Interviewer: The target is an IS200/IS605 family transposase: MEYEHKNHSKFLLMYHVIFVCKYRKKILEPLNAELKQTIHDIEKESDFEILEMETDKDHIHMLIKSEPKVSVVSIVRKLKQETTNRLWKSQGNYLKRYYWGEKTLWSDGYFASTIGNVSKEIAEAYIRNQG

The starting binder is a nanobody, numbered sequentially rather than by an antibody scheme: QVQLQESGGGLVQAGGSLRLSCAASGTDLSNSVSGWYRQAPGKERELVASIFTRGSTYYADSVKGRFTISRDNAKNTVYLQMNSLKPEDTAVYYCAVIPIPSGDDSAIGEYWGQGTQVTVSS

The predicted pose of the binder on its target:
């Protein structure tokens, strides 16, 4: 039984991560610059790196790099929670027009796929749990 | 349904150039993230370059300044222009595509080509 091997200190995982806006609302265009800045601010406080990101109407796609010890679930949870909290504080009046009954932003699920050690099984499980 | 056909690999001298192509069917690359990956013998597969739906790009540090990813939406094809090739670039190169979720979220997947060999001789 050989657990994750000791030489992984230089091994980094990369993820394609996609969040979709709750109810597929097409709300991200006016928020693009602020959302990207918010994610960079979160990145500065985090143990993962955002290599690239792009918003479109109702989704964001991120390329994320981290050490293997940082789970994709924890990365996703932090990004969803912090972007929701921070954008509602700064853009609450705009977001209320679309989510007037609750302070939400993202659908419950996400897509994540990796090069390397994170398997397709993990990514597919998260997608199925959303839908 | 999604099919990816790679072409353009081969043998080339160090310092030379190759252009890889990946023609897609069954999905619209204008609404997909496309990328090129490579795997050398005995090594992990690595992301070389990505192009996002609105044209943002990412490059691995090892290829930045030498490789260029691009997409022709009319031909539904993604390209990797590889210049100043080095022996260390020798690998099987794979095209991969992630369609952005539709309203149903019914089938979000990452689709892969068969791979094309690039061999850079010193």
């Amino acid at each position: 039984m050989e657990y994750e091997h000791k030489n992984h200190s230089k091994f980094l995982l990369m993820y394609h991560v996609i969040f979709v806006c709750k109810y597929r609302k097409k709300i991200l265009e006016p928020l693009n610059a602020e959302l990207k800045q918010t994610i960079h601010d979160i990145e500065k406080e985090s143990d993962f790196e955002i290599l690239e990101m792009e918003t479109d109407k109702d989704h964001i796609h991120m390329l994320i790099k981290s050490e293997p010890k940082v789970s994709v679930v924890s990365i996703v949870r932090k990004l969803k929670q912090e972007t929701t909290n921070r954008l509602w504080k700064s853009q609450g009046n705009y977001l209320k027009r679309y989510y007037w009954g609750e302070k939400t932003l993202w659908s419950d699920g996400y897509f994540a796929s990796t090069i390397g050690n994170v398997s397709k099984e993990i990514a597919e499980a998260y997608i199925r749990n959303q839908g | 349904q999604v099919q990816l056909q790679e072409s353009g690999g081969g043998l080339v001298q160090a310092g030379g150039s190759l252009r890889l192509s990946c023609a897609a069917s069954g999905t619209d690359l204008s609404n997909s993230v496309s990328g090129w990956y490579r795997q050398a013998p005995g090594k992990e597969r690595e992301l070389v370059a990505s192009i996002f739906t609105r044209g943002s790009t990412y490059y691995a540090d090892s290829v930045k300044g030498r490789f260029t990813i691009s997409r022709d939406n009319a031909k539904n094809t993604v390209y990797l222009q590889m210049n100043s090739l080095k022996p260390e670039d020798t690998a099987v190169y794979y095209c991969a595509v992630i369609p952005i979720p539709s309203g149903d979220d019914s089938a979000i997947g990452e689709y892969w080509g068969q791979g094309t060999q690039v061999t850079v001789s010193s």

How does it sit?

Designer: It lies across the target's strands. CDR2 hydrogen-bonds to target E54 and packs nearby, CDR3 reaches target I18, R24 and F111, and framework residues Y37 and L47 meet target I115. All structures and outcomes here are computed predictions, which real binding may not follow.

Interviewer: What does the binder substitution R54S do?

Designer: R54 forms a salt bridge with target E29, makes a backbone hydrogen bond to target E54, and packs against target E54 and D56. The variant is expected to be a much weaker binder. It has no reliable placement, perhaps because short, neutral serine cannot complement this acidic patch.

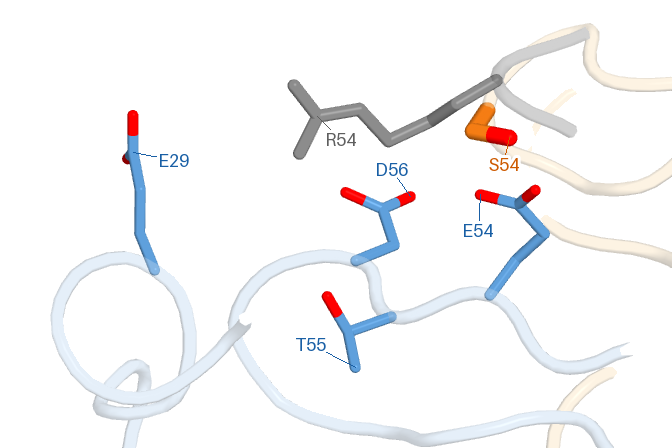
R54S near target E29, E54 and D56, with the old side chain gray, the new one orange and target residues blue. Throughout, dashed lines are the polar contacts of just the one model drawn; the text follows the consensus of the predictions, so the two can differ.

Interviewer: And Y58D?

Designer: Y58, in CDR2, rests on target M14, L51 and L63. Aspartate is expected to reduce affinity sharply. The complex becomes uncertain, plausibly because a small charged group suits this hydrophobic surface poorly.

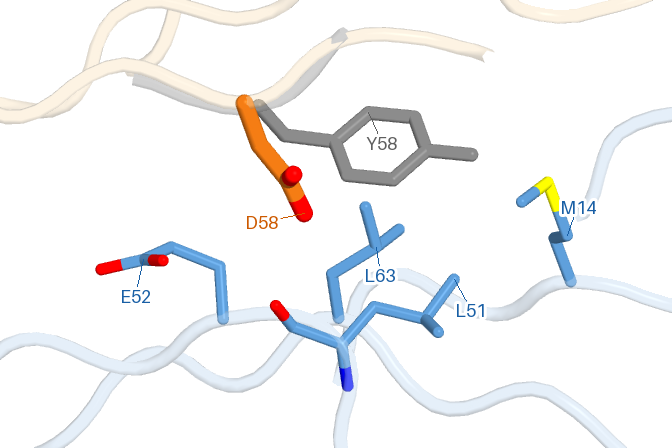
Y58D laid onto the earlier pose, beside target M14, L51 and L63.

Interviewer: What about R54K?

Designer: This again replaces the arginine that pairs with target E29. Affinity is expected to stay about the same, so the starting design remains the reference, our best so far. Lysine loses that salt bridge but keeps the backbone bond and the packing on target E54 and D56. Length and positive charge seem to matter more than the particular pairing.

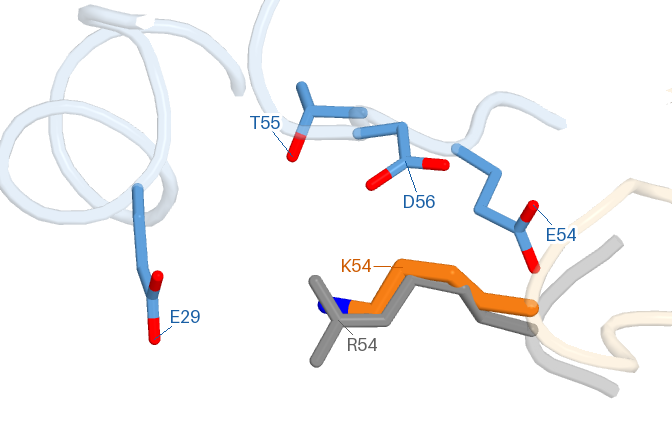
R54K with target E29, E54 and D56.

Interviewer: How does P101W fare in CDR3?

Designer: P101 sits against target I18, and its backbone bonds to target R24. A far weaker binder is expected. No dependable pose emerges; tryptophan may be too bulky, or the loop may need proline's rigidity.

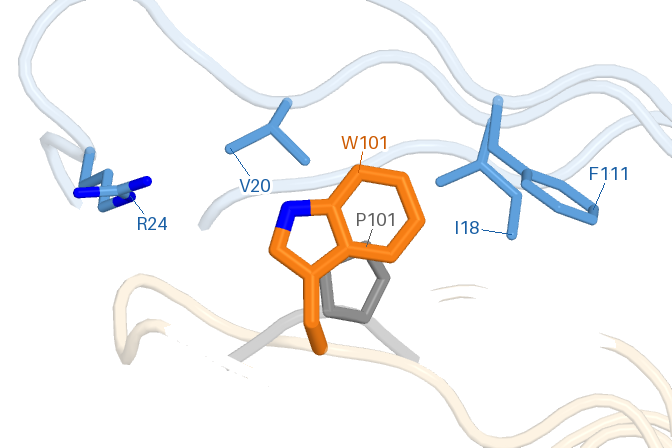
P101W with target I18, V20, R24 and F111.

Interviewer: What happens with D104E+S106A?

Designer: Neither CDR3 residue has a steady target contact beforehand. Together the substitutions are expected to enhance affinity, and this variant becomes the reference. E104 hydrogen-bonds to the backbone of target Y23 and packs on target Y23 and S107. A106 meets target Y110 and F111, while binder G103 gains a backbone bond to target R24. Glutamate's extra reach and alanine's nonpolar methyl could both help, but their effects cannot be separated.

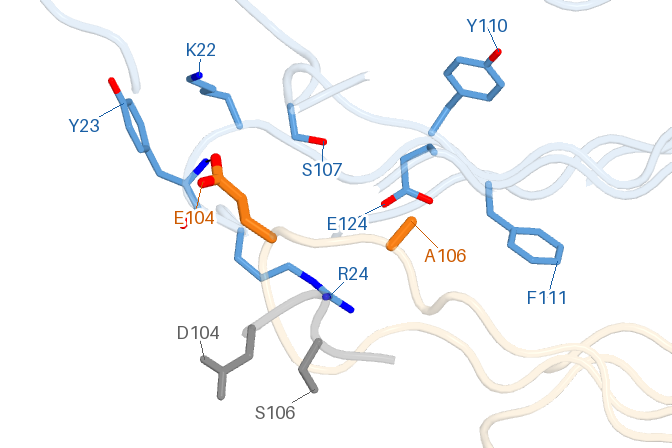
D104E+S106A near target Y23, R24, S107, Y110 and F111, with the old binder laid onto the new pose.

Interviewer: And F52G+S56E in CDR2?

Designer: F52 covers target E52, M53, E54 and H61. S56 packs on target E52 and E54, bonding to the latter through backbone and side chain. The pair is expected to reduce affinity greatly, leaving no trustworthy pose. Removing the ring or putting an acid among acids could each be responsible.

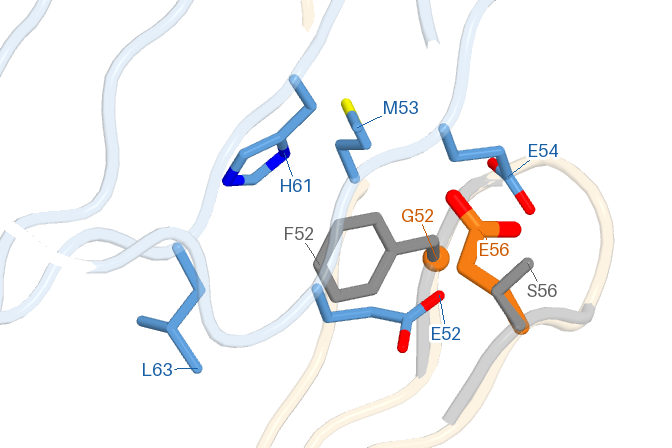
F52G+S56E laid onto the earlier pose, near target E52, M53, E54 and H61.

Interviewer: What does S56T do?

Designer: It replaces that same serine beside target E52 and E54. The result is expected to be a stronger binder and is the new reference. Threonine preserves the packing and hydrogen bonds, and binder Y58 regains contact with target M14. The added methyl may steady the loop while the hydroxyl keeps its role.

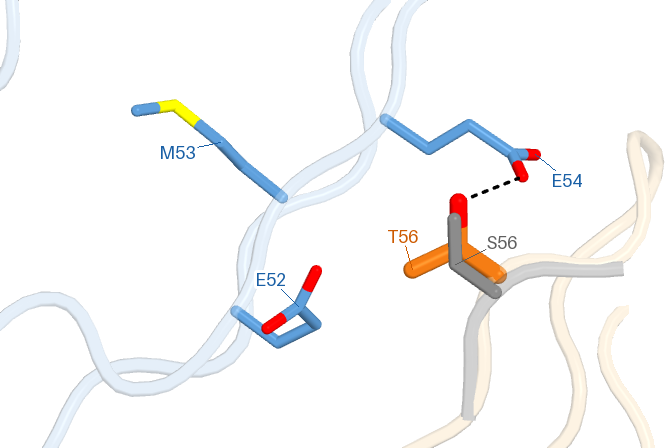
S56T beside target E52, M53 and E54.

Interviewer: What about L29I in CDR1?

Designer: L29 makes no lasting contact with the target. No real change in affinity is expected, and the reference stays. Isoleucine also remains off the interface, which probably explains the result, although binder D105 gains a backbone bond to target R24.

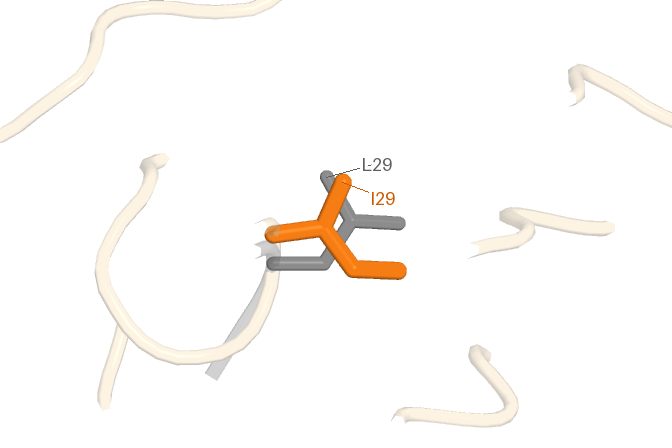
L29I, with no target residue close enough to draw.

Interviewer: How does G55P turn out?

Designer: G55, in CDR2, makes a backbone hydrogen bond to target E54. With proline, a weaker binder is expected. That bond disappears, leaving only a glancing contact, as fits a residue with no backbone NH to donate. Binder R54 also trades a salt bridge to target D56 for a bond to the backbone of target T55. New CDR3 contacts with target R24 apparently do not compensate.

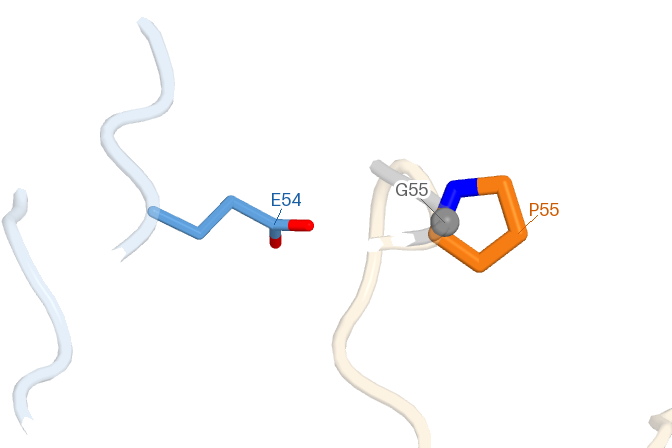
G55P next to target E54.

Interviewer: And Y58Q+S102D?

Designer: Y58 lies on target M14, L51 and L63, while S102 in CDR3 only grazes target R24. This combination is expected to reduce affinity substantially. Q58 retains just target L63, and D102 still only brushes the arginine. Lost hydrophobic packing is the likelier cause, though this round cannot isolate it.

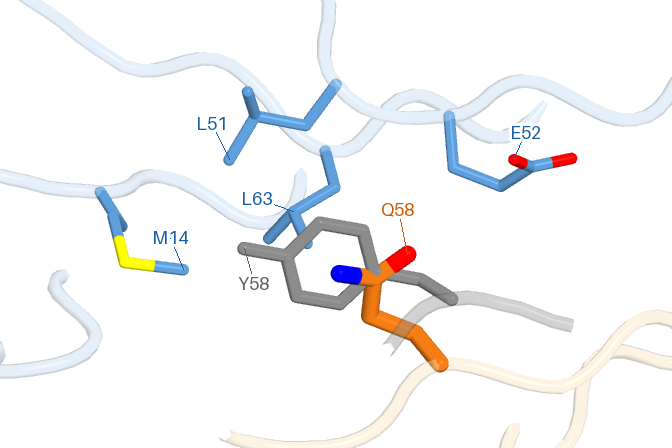
Y58Q with target M14, L51, E52 and L63.

Interviewer: What comes of I98W?

Designer: I98, in CDR3, packs against target H16 and F111. Tryptophan is expected to reduce affinity. It keeps target H16 but touches target I115 instead of F111. Despite some new packing elsewhere, binder L47 loses target I115, Y58 loses target M14, and R54 loses its salt bridge to target D56. The large ring seems to displace its neighbours.

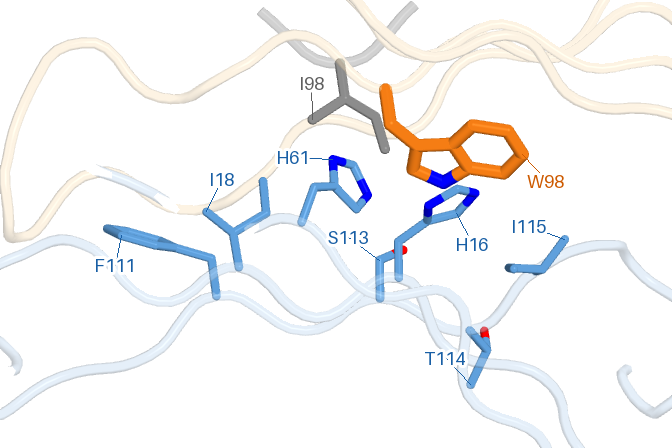
I98W among target H16, F111 and I115.

Interviewer: What about T57K?

Designer: T57, in CDR2, hardly reaches target E52. The variant is expected to bind about as well as the reference and is not kept. Lysine is just as peripheral and forms no salt bridge, while packing on target E52 passes from binder T56 to Y58. Added charge seems to offer little without a close partner.

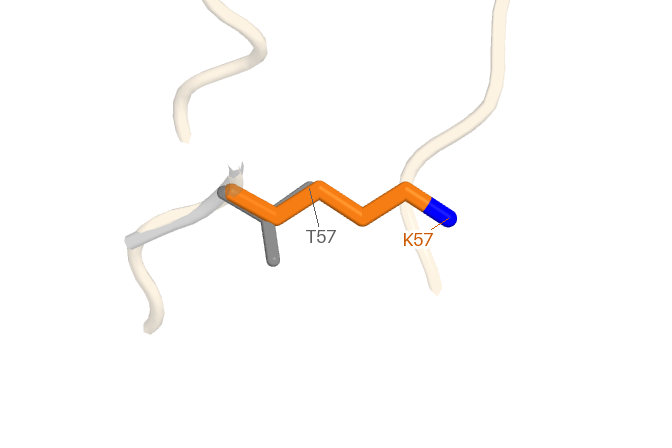
T57K, with no target residue near enough to show.

Interviewer: How about Y58L?

Designer: This replaces the ring resting on target M14, L51 and L63. The variant is expected to be a much weaker binder. Leucine touches target E52 and L63 but misses M14 and L51. Binder L47 also loses target L63 and I115, and F52 loses target M53. Being hydrophobic appears insufficient; tyrosine's broad ring may seat this whole region.

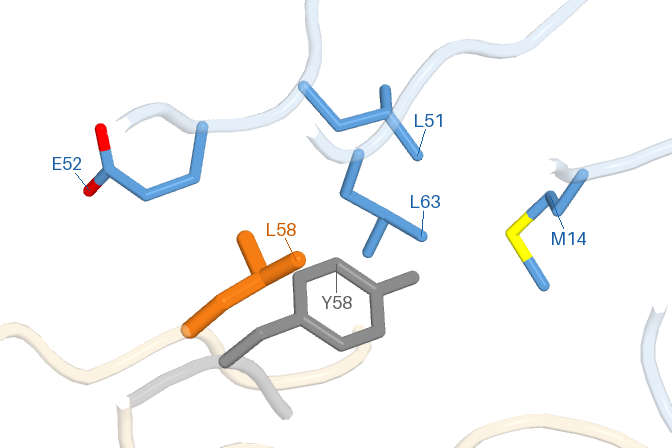
Y58L with target M14, L51, E52 and L63.

Interviewer: And I108T?

Designer: I108, in CDR3, leans on target F111. Threonine is expected to enhance affinity, so it joins the reference. It keeps that contact, while binder A106 gains target V20, Y58 gains target E52, and framework E44 gains target N117. A smaller side chain may let the loop settle, though the local contact does not explain the gain.

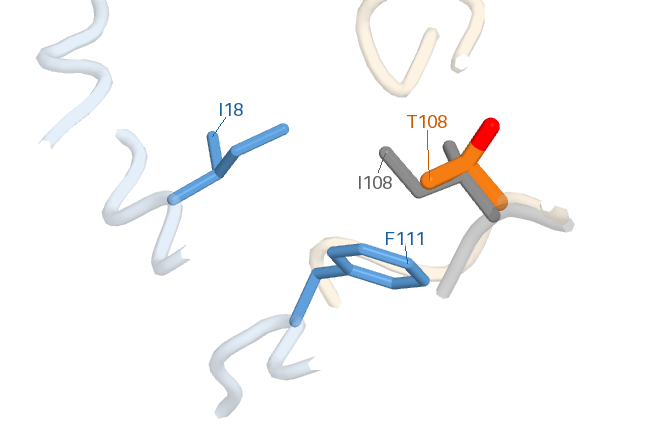
I108T near target I18 and F111.

Interviewer: What does I98H+A106L do?

Designer: I98 contacts target H16 and F111, and A106 contacts target V20 and Y110. A large reduction in affinity is expected. Both positions keep those partners and L106 adds target G109, but binder E104 loses its backbone bond to target S107. Leucine may crowd the loop, or histidine may be too polar; the contacts do not settle which.

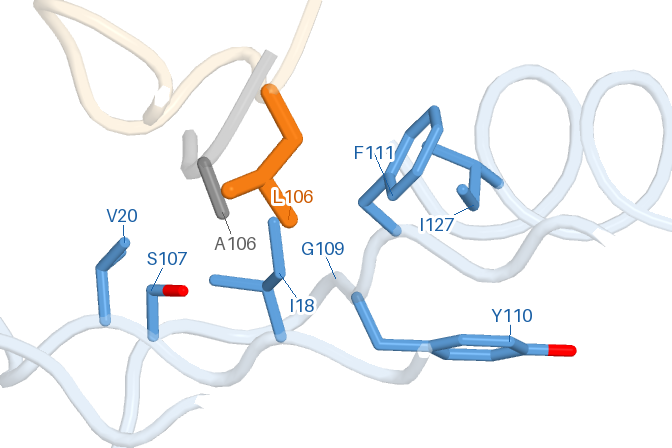
A106L with target V20, S107, G109 and Y110.

Interviewer: And T53N+T56H?

Designer: Both CDR2 threonines bond to target E54 through backbone and side chain, and T56 packs on target E52 and E54. The pair is expected to give a weaker binder. The backbone bonds survive, but N53 now bonds to target D56 and H56 to target E52. Binder R54 loses its salt bridge to target E29, and A106 loses target V20. Dispersing the bonds around target E54 may be the cost, with neither substitution singled out.

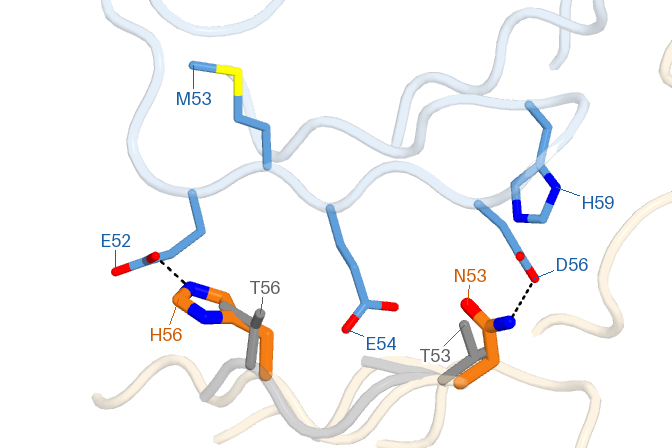
T53N+T56H with target E52, E54 and D56.

Interviewer: Which design is best overall?

Designer: The one carrying S56T+D104E+S106A+I108T. It has a confidently predicted interface and is expected to be a much stronger binder than the starting design.

Its sequence is: QVQLQESGGGLVQAGGSLRLSCAASGTDLSNSVSGWYRQAPGKERELVASIFTRGTTYYADSVKGRFTISRDNAKNTVYLQMNSLKPEDTAVYYCAVIPIPSGEDAATGEYWGQGTQVTVSS

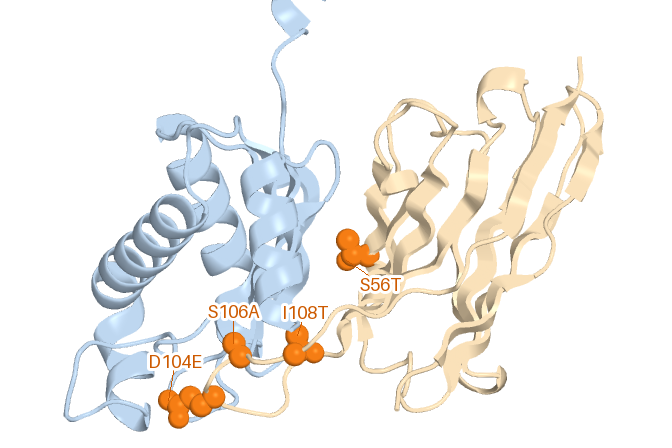
The whole final complex, with the target pale blue, the binder pale orange and the changed side chains as orange spheres.

Interviewer: What does this target want from a binder?

Designer: Around target E54, the predictions favor a CDR2 rich in hydrogen bonds: threonines at binder positions 53 and 56, glycine at 55, and a long, positive side chain at 54. Tyrosine at 58 suits the patch around target L51 and L63, with F52 packing nearby, although that phenylalanine is never changed alone.

In CDR3, they favor isoleucine at 98, proline at 101 and threonine at 108, compact residues against target H16, I18 and F111. Glutamate at 104 together with alanine at 106 extends the interface to target Y23 and Y110.

They argue against serine at 54, proline at 55, smaller non-aromatic residues at 58, and tryptophan at 98 or 101. The predicted gains come from modest changes that preserve the central contacts and improve the fit around them.